The target is a CENP-V/GFA domain-containing protein.

Target sequence: MHYHGSCHCGTIRFDVEGELTGAMSCNCSICRRKGALLWFVPRGHLRLATPDEQIATYTFNRHLIKHRFCPTCGIHTHGEGVDQQGRAMAAINIRCLDDVDLDAVAVHQYDGRAA

Starting minibinder sequence: SKSLIKDLSPENQEYLEFFDEEQQEKILKAVKKLMEEEGVSLKKAASAVLQVALAVLFHNGPEAIKEFIKNLIKSEAFKEIKKKVNQ

The predicted pose of the binder on its target:
Amino acid sequence: MHYHGSCHCGTIRFDVEGELTGAMSCNCSICRRKGALLWFVPRGHLRLATPDEQIATYTFNRHLIKHRFCPTCGIHTHGEGVDQQGRAMAAINIRCLDDVDLDAVAVHQYDGRAA
Amino acid sequence: SKSLIKDLSPENQEYLEFFDEEQQEKILKAVKKLMEEEGVSLKKAASAVLQVALAVLFHNGPEAIKEFIKNLIKSEAFKEIKKKVNQ
């Protein structure tokens, strides 16, 4: 299934391929502040229409996860990371997806504070 | 077993490739247990378990996922899946 997503102001636009069966709510320090509902997909399932250099990046601690957000409106759209075999993953903030009924999506709590 | 992998959706097969063979076997065992205890489809059970495993891998890295999968069925995350999978 194809999903279309964006930040609030439209600067970041993206598409995601896959089946959205549920999302993760993480309680780690950055996730509790962002309020994101995360859907994990292989990076190749995420297609950014916005040039990479126009998307802001925040990293911290070990600087392994790129937290991507709109520099204009501040909305966090996705995260980027690499698996143990060097394969790239994306964490999609499903709050940014068009035509998704957030109340119909199963949300699983994940204790990410050890990160 | 490897034969169960062929019954997974193409998407879930792709997600499973993020894990090594030993990890895949433990994930599939947890998927079967979830199906048995909660009466959910293979697709629904696999999707739920794999998203949690991917979350651990993404947030906490390869050493953390190794330990998490070792105790997956006993984890608090697995208990949360069981509570939510039929909602």

Every structure and outcome here is a model's prediction, and none has been checked by experiment.

We begin with two mutations in the binder's fourth helix, A55P and H59E. Both original residues rest against the target's Phe40 and Tyr110, with Ala55 also touching its Met24 and His59 its Cys26. The pair is predicted to destabilize the complex severely, and the model can no longer place the binder with confidence. Proline may disrupt the helix, and glutamate may bury a charge against a nonpolar surface. We keep the starting design.

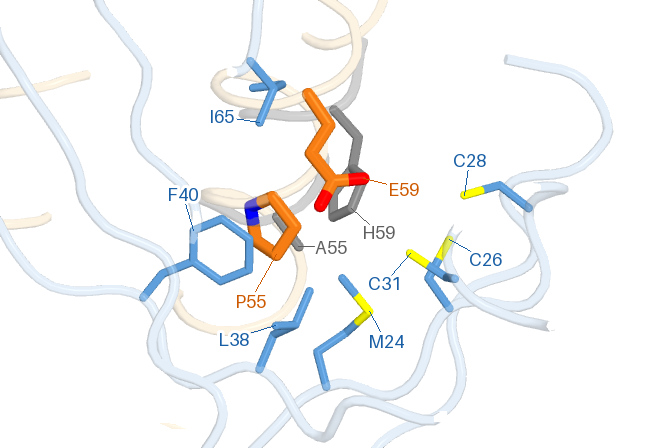
H59E and A55P near target Met24, Cys26 and Phe40, with old side chains in gray, new ones in orange and target residues in blue. Throughout, dashed lines are the polar contacts of just the one model drawn; the text counts only contacts that most of the models share.

Next come E11H, V52Y and P62D. Binder Glu11 touches target Gly18 and Glu19, hydrogen-bonding to the latter's backbone, while Val52 meets target Met24 and Pro62 meets target Gln84. Predicted binding is stronger, and all three mutations carry forward. His11 keeps only the Gly18 contact, Tyr52 adds target Tyr110 and a hydrogen bond to the backbone of target Gln109, and Asp62 stays against Gln84. Removing the repulsion between two glutamates may help, as may the added packing.

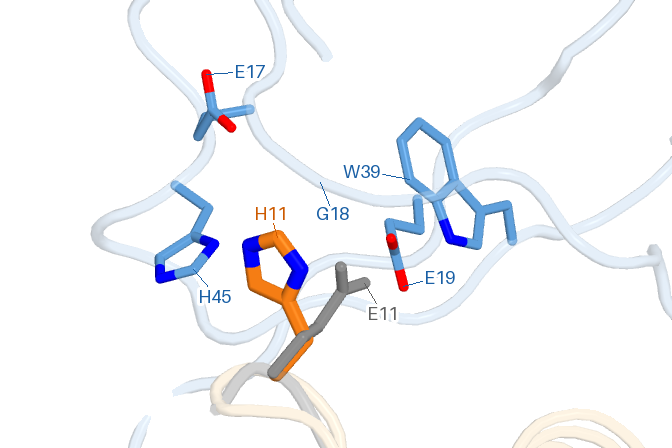
E11H beside target Gly18, Glu19 and Trp39.

On that design we try H59L, D62P and E80D. Binder His59 lies against target Cys26, Phe40 and Tyr110, Asp62 against target Gln84, and Glu80 against target Gln109. Predicted affinity is about the same, so none is kept. Leu59 adds target Leu38 and Asp80 hydrogen-bonds to target His108, but binder Ala55 and Leu57 lose some packing. The gains and losses may cancel.

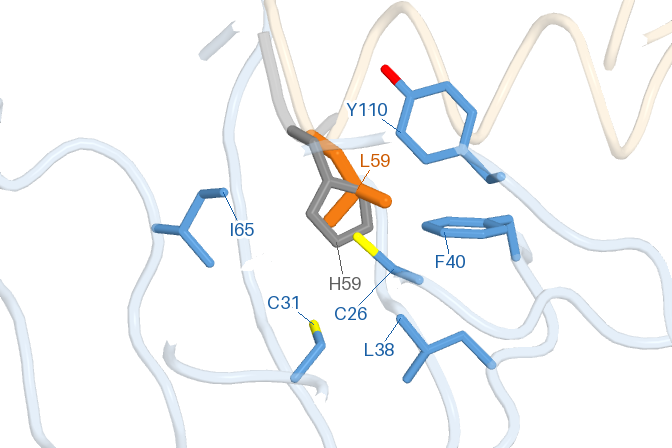
H59L among target Cys26, Leu38, Phe40 and Tyr110.

Now consider Y15L, in the binder's second helix, where the tyrosine leans on target Pro42. This mutation is predicted to stabilize the complex, and it joins the best design so far. Leu15 touches both Val41 and Pro42 of the target, binder His11 also reaches Val41, and binder Ser9 hydrogen-bonds to target Glu19. Although a few contacts disappear elsewhere, the smaller hydrophobic side chain probably lets this helix settle more snugly.

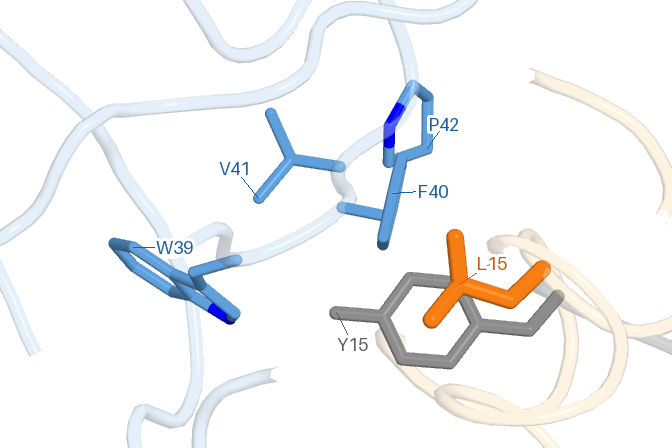
Y15L beside target Val41 and Pro42.

The next variant combines E14D, Q51M and A55I. Binder Glu14 touches target Pro42 and His45, Gln51 hydrogen-bonds to the backbone of target Phe40, and Ala55 sits among target Met24, Phe40 and Tyr110. Predicted affinity decreases. Asp14 keeps a hydrogen bond to His45, but Met51 gives up the backbone bond and shifts toward target Gly22 and His108. Ile55 reaches target Cys26, which binder His59 no longer touches. The lost bond or crowding by isoleucine could be responsible.

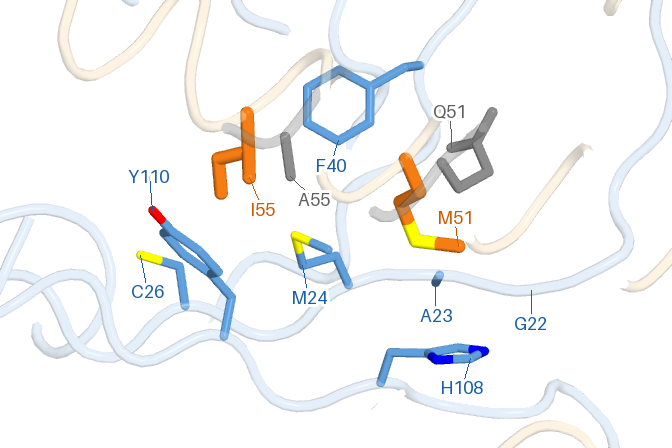
Q51M and A55I near target Met24, Cys26, Phe40 and His108.

What about S9K? This serine, in a binder loop, hydrogen-bonds to target Glu19. Predicted binding is essentially unchanged, and serine stays. Lys9 only grazes Glu19, while binder Lys43 forms a salt bridge with it, perhaps making up for the lost contacts.

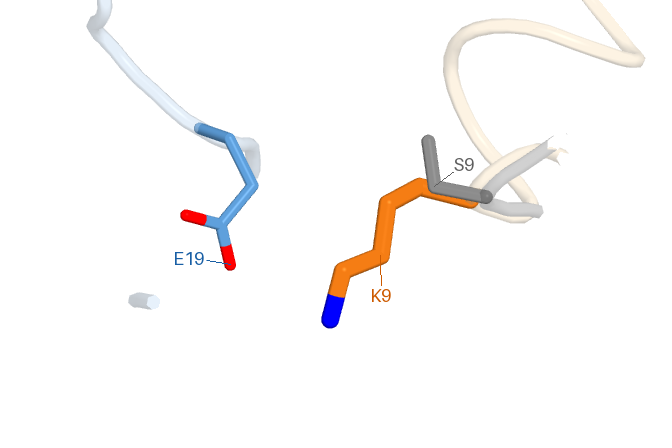
S9K next to target Glu19.

We turn to E14F, E17Y and N60Y. Binder Glu14 hydrogen-bonds to target His45, Glu17 brushes target Arg87, and Asn60 hydrogen-bonds to target Tyr110. By the model, this variant is far less likely to bind. Phe14 touches only target Pro42, Tyr17 bonds through its backbone to Arg87, and Tyr60 lies against Tyr110 without that hydrogen bond. Binder Ser9 and His11 also lose target Glu19, suggesting that the added rings shift how the binder sits.

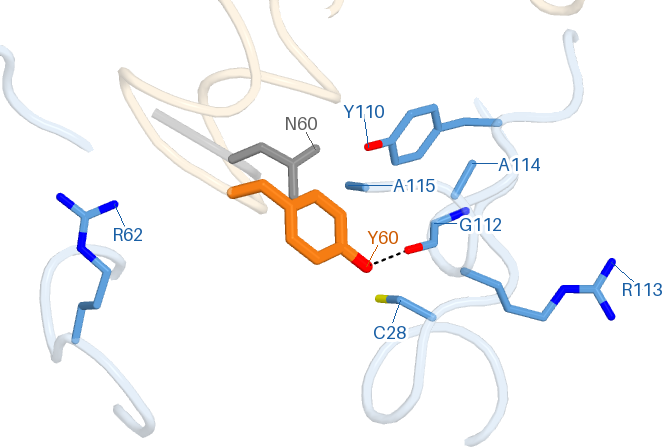
N60Y near target Tyr110, Gly112 and Ala115.

Q23E and I81L change the binder's third and sixth helices. Gln23 has no lasting contact with the target, and Ile81 only skims target His108. Predicted affinity holds steady, and neither is adopted. Glu23 remains uninvolved, while Leu81 sits more firmly against His108, a contact that seems to add little.

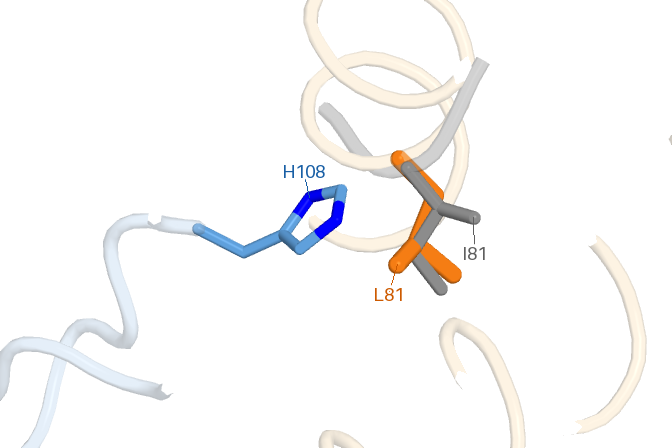
I81L beside target His108.

Now take F18I and H59D. Binder Phe18 spreads across target Pro42, Asp83, Arg87, Ala88 and Met89, and His59 touches target Cys26 and Tyr110. Predicted binding is much weaker. Ile18 loses Pro42 and Ala88, while Asp59 leaves Cys26 and bonds through its backbone to target Arg62. As with glutamate earlier, a negative charge at binder position 59 may be costly, though the missing ring could contribute.

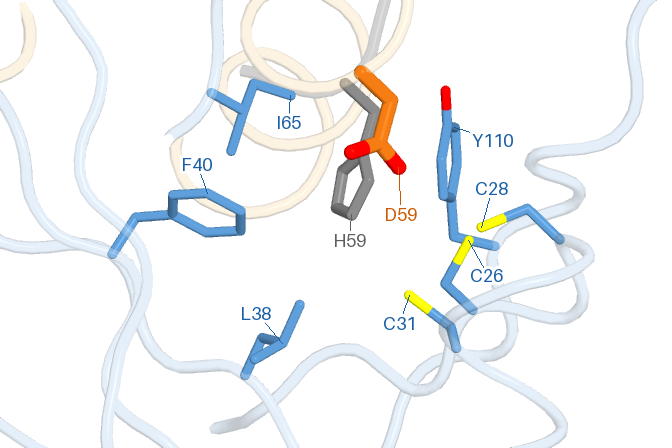
H59D among target Cys26, Leu38, Phe40 and Tyr110.

With L15W and V56M, we replace the leucine on target Val41 and Pro42 and the valine on target Tyr110. This is expected to be a much weaker binder. Met56 still touches Tyr110, and Trp15 adds target Phe40 and Met89, but binder His11, Glu14 and Phe18 all lose packing. Tryptophan may wedge the second helix away, which would fit leucine's advantage over tyrosine.

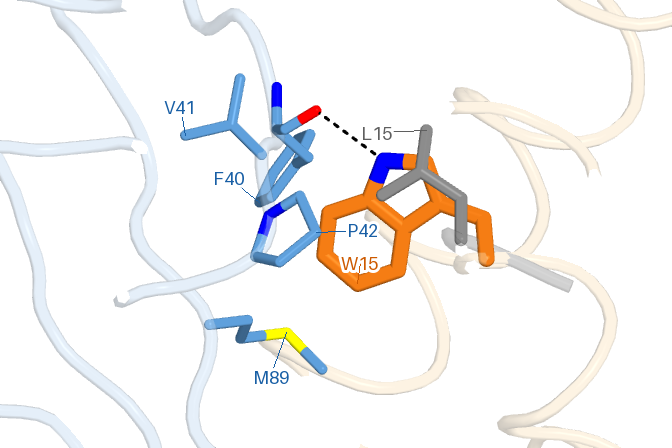
L15W near target Phe40, Val41, Pro42 and Met89.

I81S returns us to the binder isoleucine that skims target His108. Predicted affinity decreases. Serine makes the same faint contact, so the interface offers no explanation. Since leucine is tolerated here, a hydrophobic side chain may support the binder's own fold.

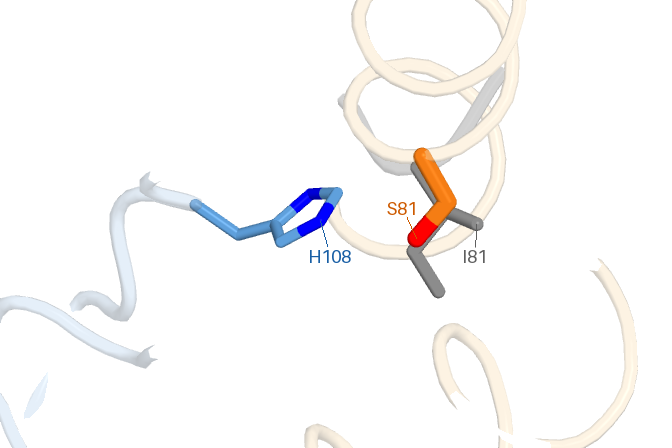
I81S beside target His108.

Next we pair E14A with H59F. Binder Glu14 contacts target Pro42 and His45, and His59 contacts target Cys26 and Tyr110. Predicted affinity increases, and both mutations enter the best design so far. Ala14 scarcely reaches its old partners, whereas Phe59 keeps its own and adds target Cys31, Leu38 and Ile65. A nonpolar ring filling this hydrophobic pocket is the likely reason, although alanine's share is not isolated.

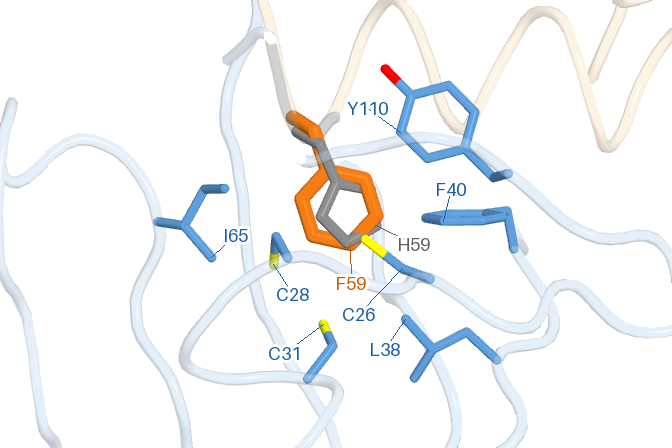
H59F among target Cys26, Cys31, Leu38, Ile65 and Tyr110.

From there we make L15M and F59H, changing the leucine on target Val41 and Pro42 and the phenylalanine in that pocket. The variant is predicted to destabilize the complex. Met15 only brushes target Phe40 and Pro42. His59 picks up Phe40 but loses target Cys31, Leu38 and Ile65. Looser packing at either site could account for the result.

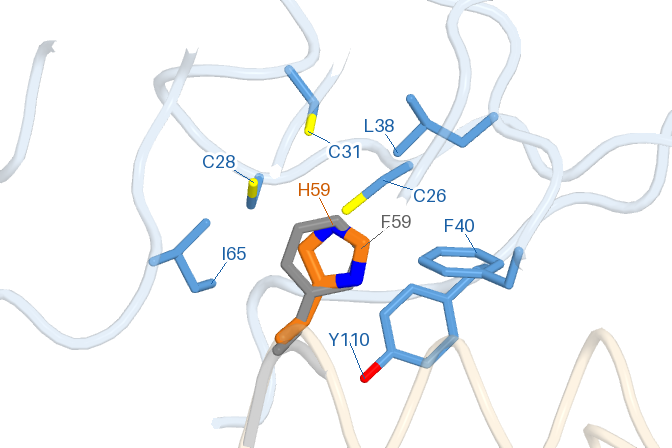
F59H among target Cys26, Cys31, Leu38, Phe40 and Ile65.

L15M alone replaces the same leucine on target Val41 and Pro42. Predicted binding is about as strong as before, and leucine stays. Met15 again makes only light contact with target Phe40 and Pro42. That looseness appears tolerable, which points to F59H as the main cost in the previous variant.

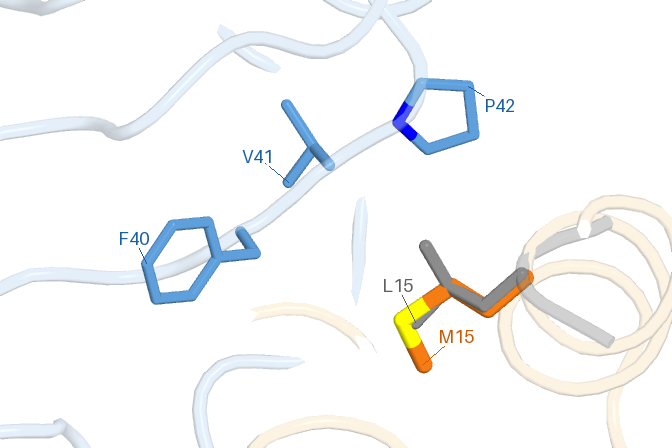
L15M beside target Phe40, Val41 and Pro42.

Consider V56F with F59I. Binder Val56 rests on target Tyr110, next to the pocket holding Phe59. By the model, this variant is less likely to bind. Phe56 finds no new partner. Ile59 gains a backbone hydrogen bond to target Arg62, but of its pocket contacts only Tyr110 remains. Isoleucine probably lacks the ring's reach, though extra bulk at position 56 may also matter.

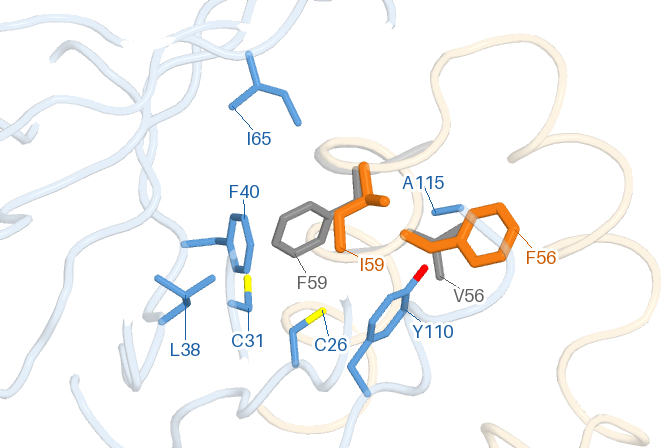
F59I and V56F near target Cys26, Leu38, Ile65 and Tyr110.

Another variant joins L15M to F59V, again altering the binder's contacts with target Val41 and Pro42 and with the pocket. Predicted binding is weaker. Met15 now lies against target Phe40, Val41 and Pro42. Val59 touches target Cys26, Cys28 and Tyr110 but misses Cys31, Leu38 and Ile65. Because L15M alone is neutral, an underfilled pocket is the likely cause.

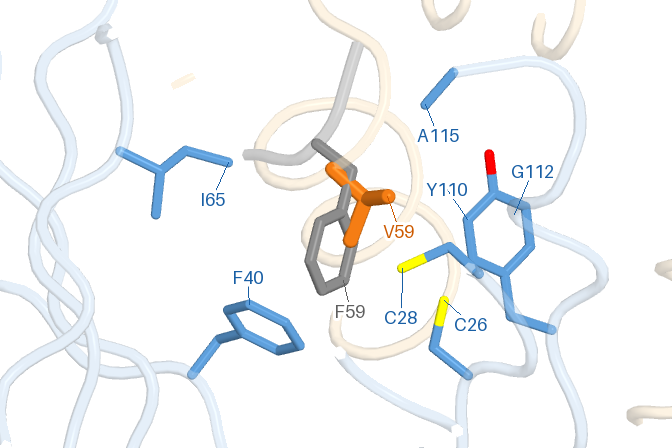
F59V near target Cys26, Cys28 and Tyr110.

We move to H11Y, F18I and Y52Q. Binder His11 touches target Gly18, Glu19 and Val41; Phe18 covers target Pro42 and Arg87 through Met89; and Tyr52 meets target Met24 and Tyr110. Predicted affinity barely moves, so none carries forward. Tyr11 adds hydrogen bonds to target Trp39 and the backbone of target Phe40, Ile18 loses Pro42, and Gln52 keeps both partners. Compensation is possible, but tolerance of F18I here suggests that H59D is the larger problem in their earlier pairing.

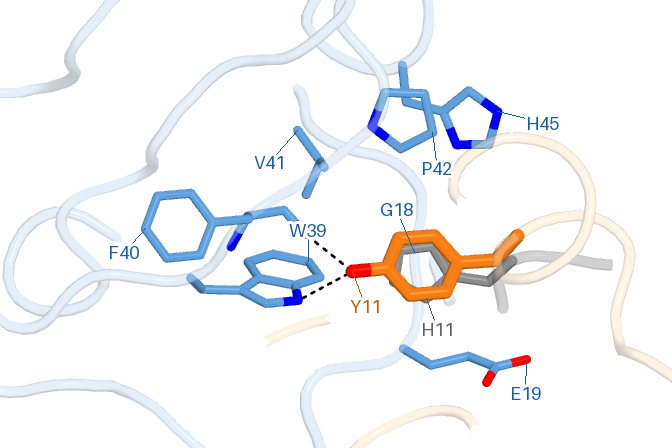
H11Y near target Glu19, Trp39, Phe40 and Val41.

Then come Y52N and D62N. Binder Tyr52 lies on target Met24 and Tyr110, and Asp62 hydrogen-bonds to target Gln84. The variant is expected to bind about equally well and is not kept. Asn52 retains only Met24, and Asn62 preserves the hydrogen bond. Neither the ring nor the charge appears essential.

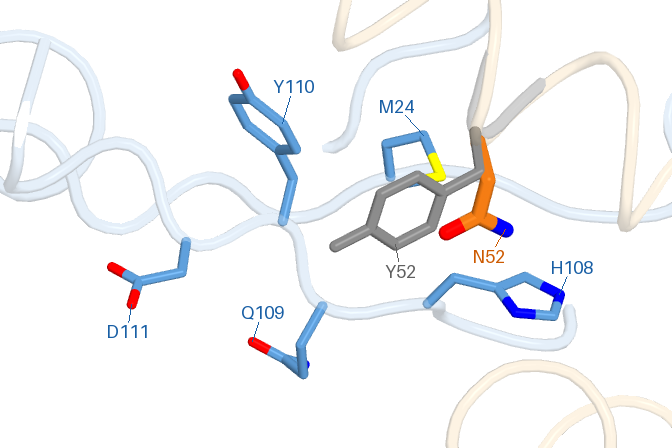
Y52N near target Met24, Gln109 and Tyr110.

Now take N12D, A48L and F58L. Binder Asn12 grazes target Glu19 and Ala48 grazes target His108, while Phe58 nestles among target Phe40, Ile65, Gly79 through Gly81, Met89 and Ala91. Predicted affinity decreases sharply. Asp12 has no stable contact, Leu48 presses on His108, and Leu58 loses target Gly79, Glu80 and Ala91. Leucine probably leaves this second pocket partly empty, although the other mutations may share the blame.

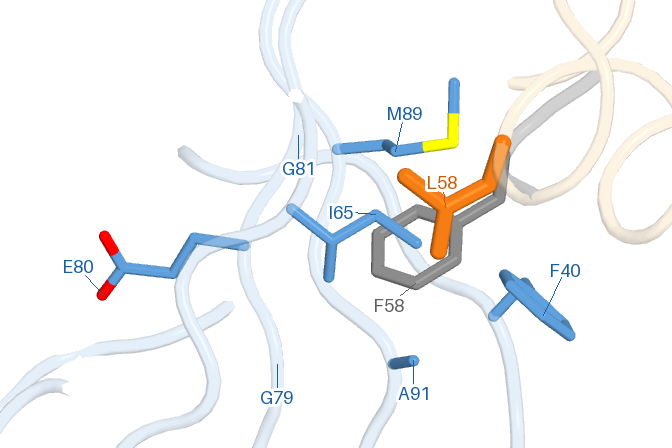
F58L among target Phe40, Ile65, Gly79, Met89 and Ala91.

The best design overall carries E11H, E14A, Y15L, V52Y, H59F and P62D. It is expected to be a far stronger binder than the starting design, and its interface is modelled with confidence.

Final sequence: SKSLIKDLSPHNQALLEFFDEEQQEKILKAVKKLMEEEGVSLKKAASAVLQYALAVLFFNGDEAIKEFIKNLIKSEAFKEIKKKVNQ

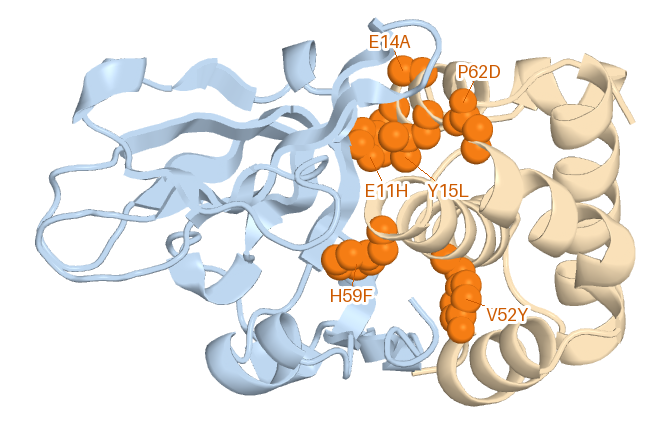
The whole final complex, with the target in pale blue, the binder in pale orange and side chains that differ from the start as orange spheres.

So what does this target want? The predictions favor a hydrophobic face on the binder's fourth helix, laid across target Met24, Phe40, Met89 and Tyr110. Binder Phe58 and Phe59 fill neighboring pockets, with the clearest evidence for a nonpolar ring at position 59. Around them, the favored design keeps Leu54, a small Ala55, Val56 and Leu57, flanked by Gln51 and Asn60, which hydrogen-bond to the target's Phe40 backbone and Tyr110.

On the binder's second helix, the predictions favor a medium hydrophobic residue, leucine or methionine, at position 15, and are consistent with a hydrophobic residue at 18 and an uncharged one at 11, near target Glu19. Binder positions 52 and 62 appear permissive, while 81 does better when hydrophobic.

They argue against an acid or a short branched side chain at binder position 59. Less certainly, because these mutations come in combinations, they also discourage proline or extra bulk at 55, a smaller residue at 58, tryptophan at 15, and aromatic rings placed together at 14, 17 and 60.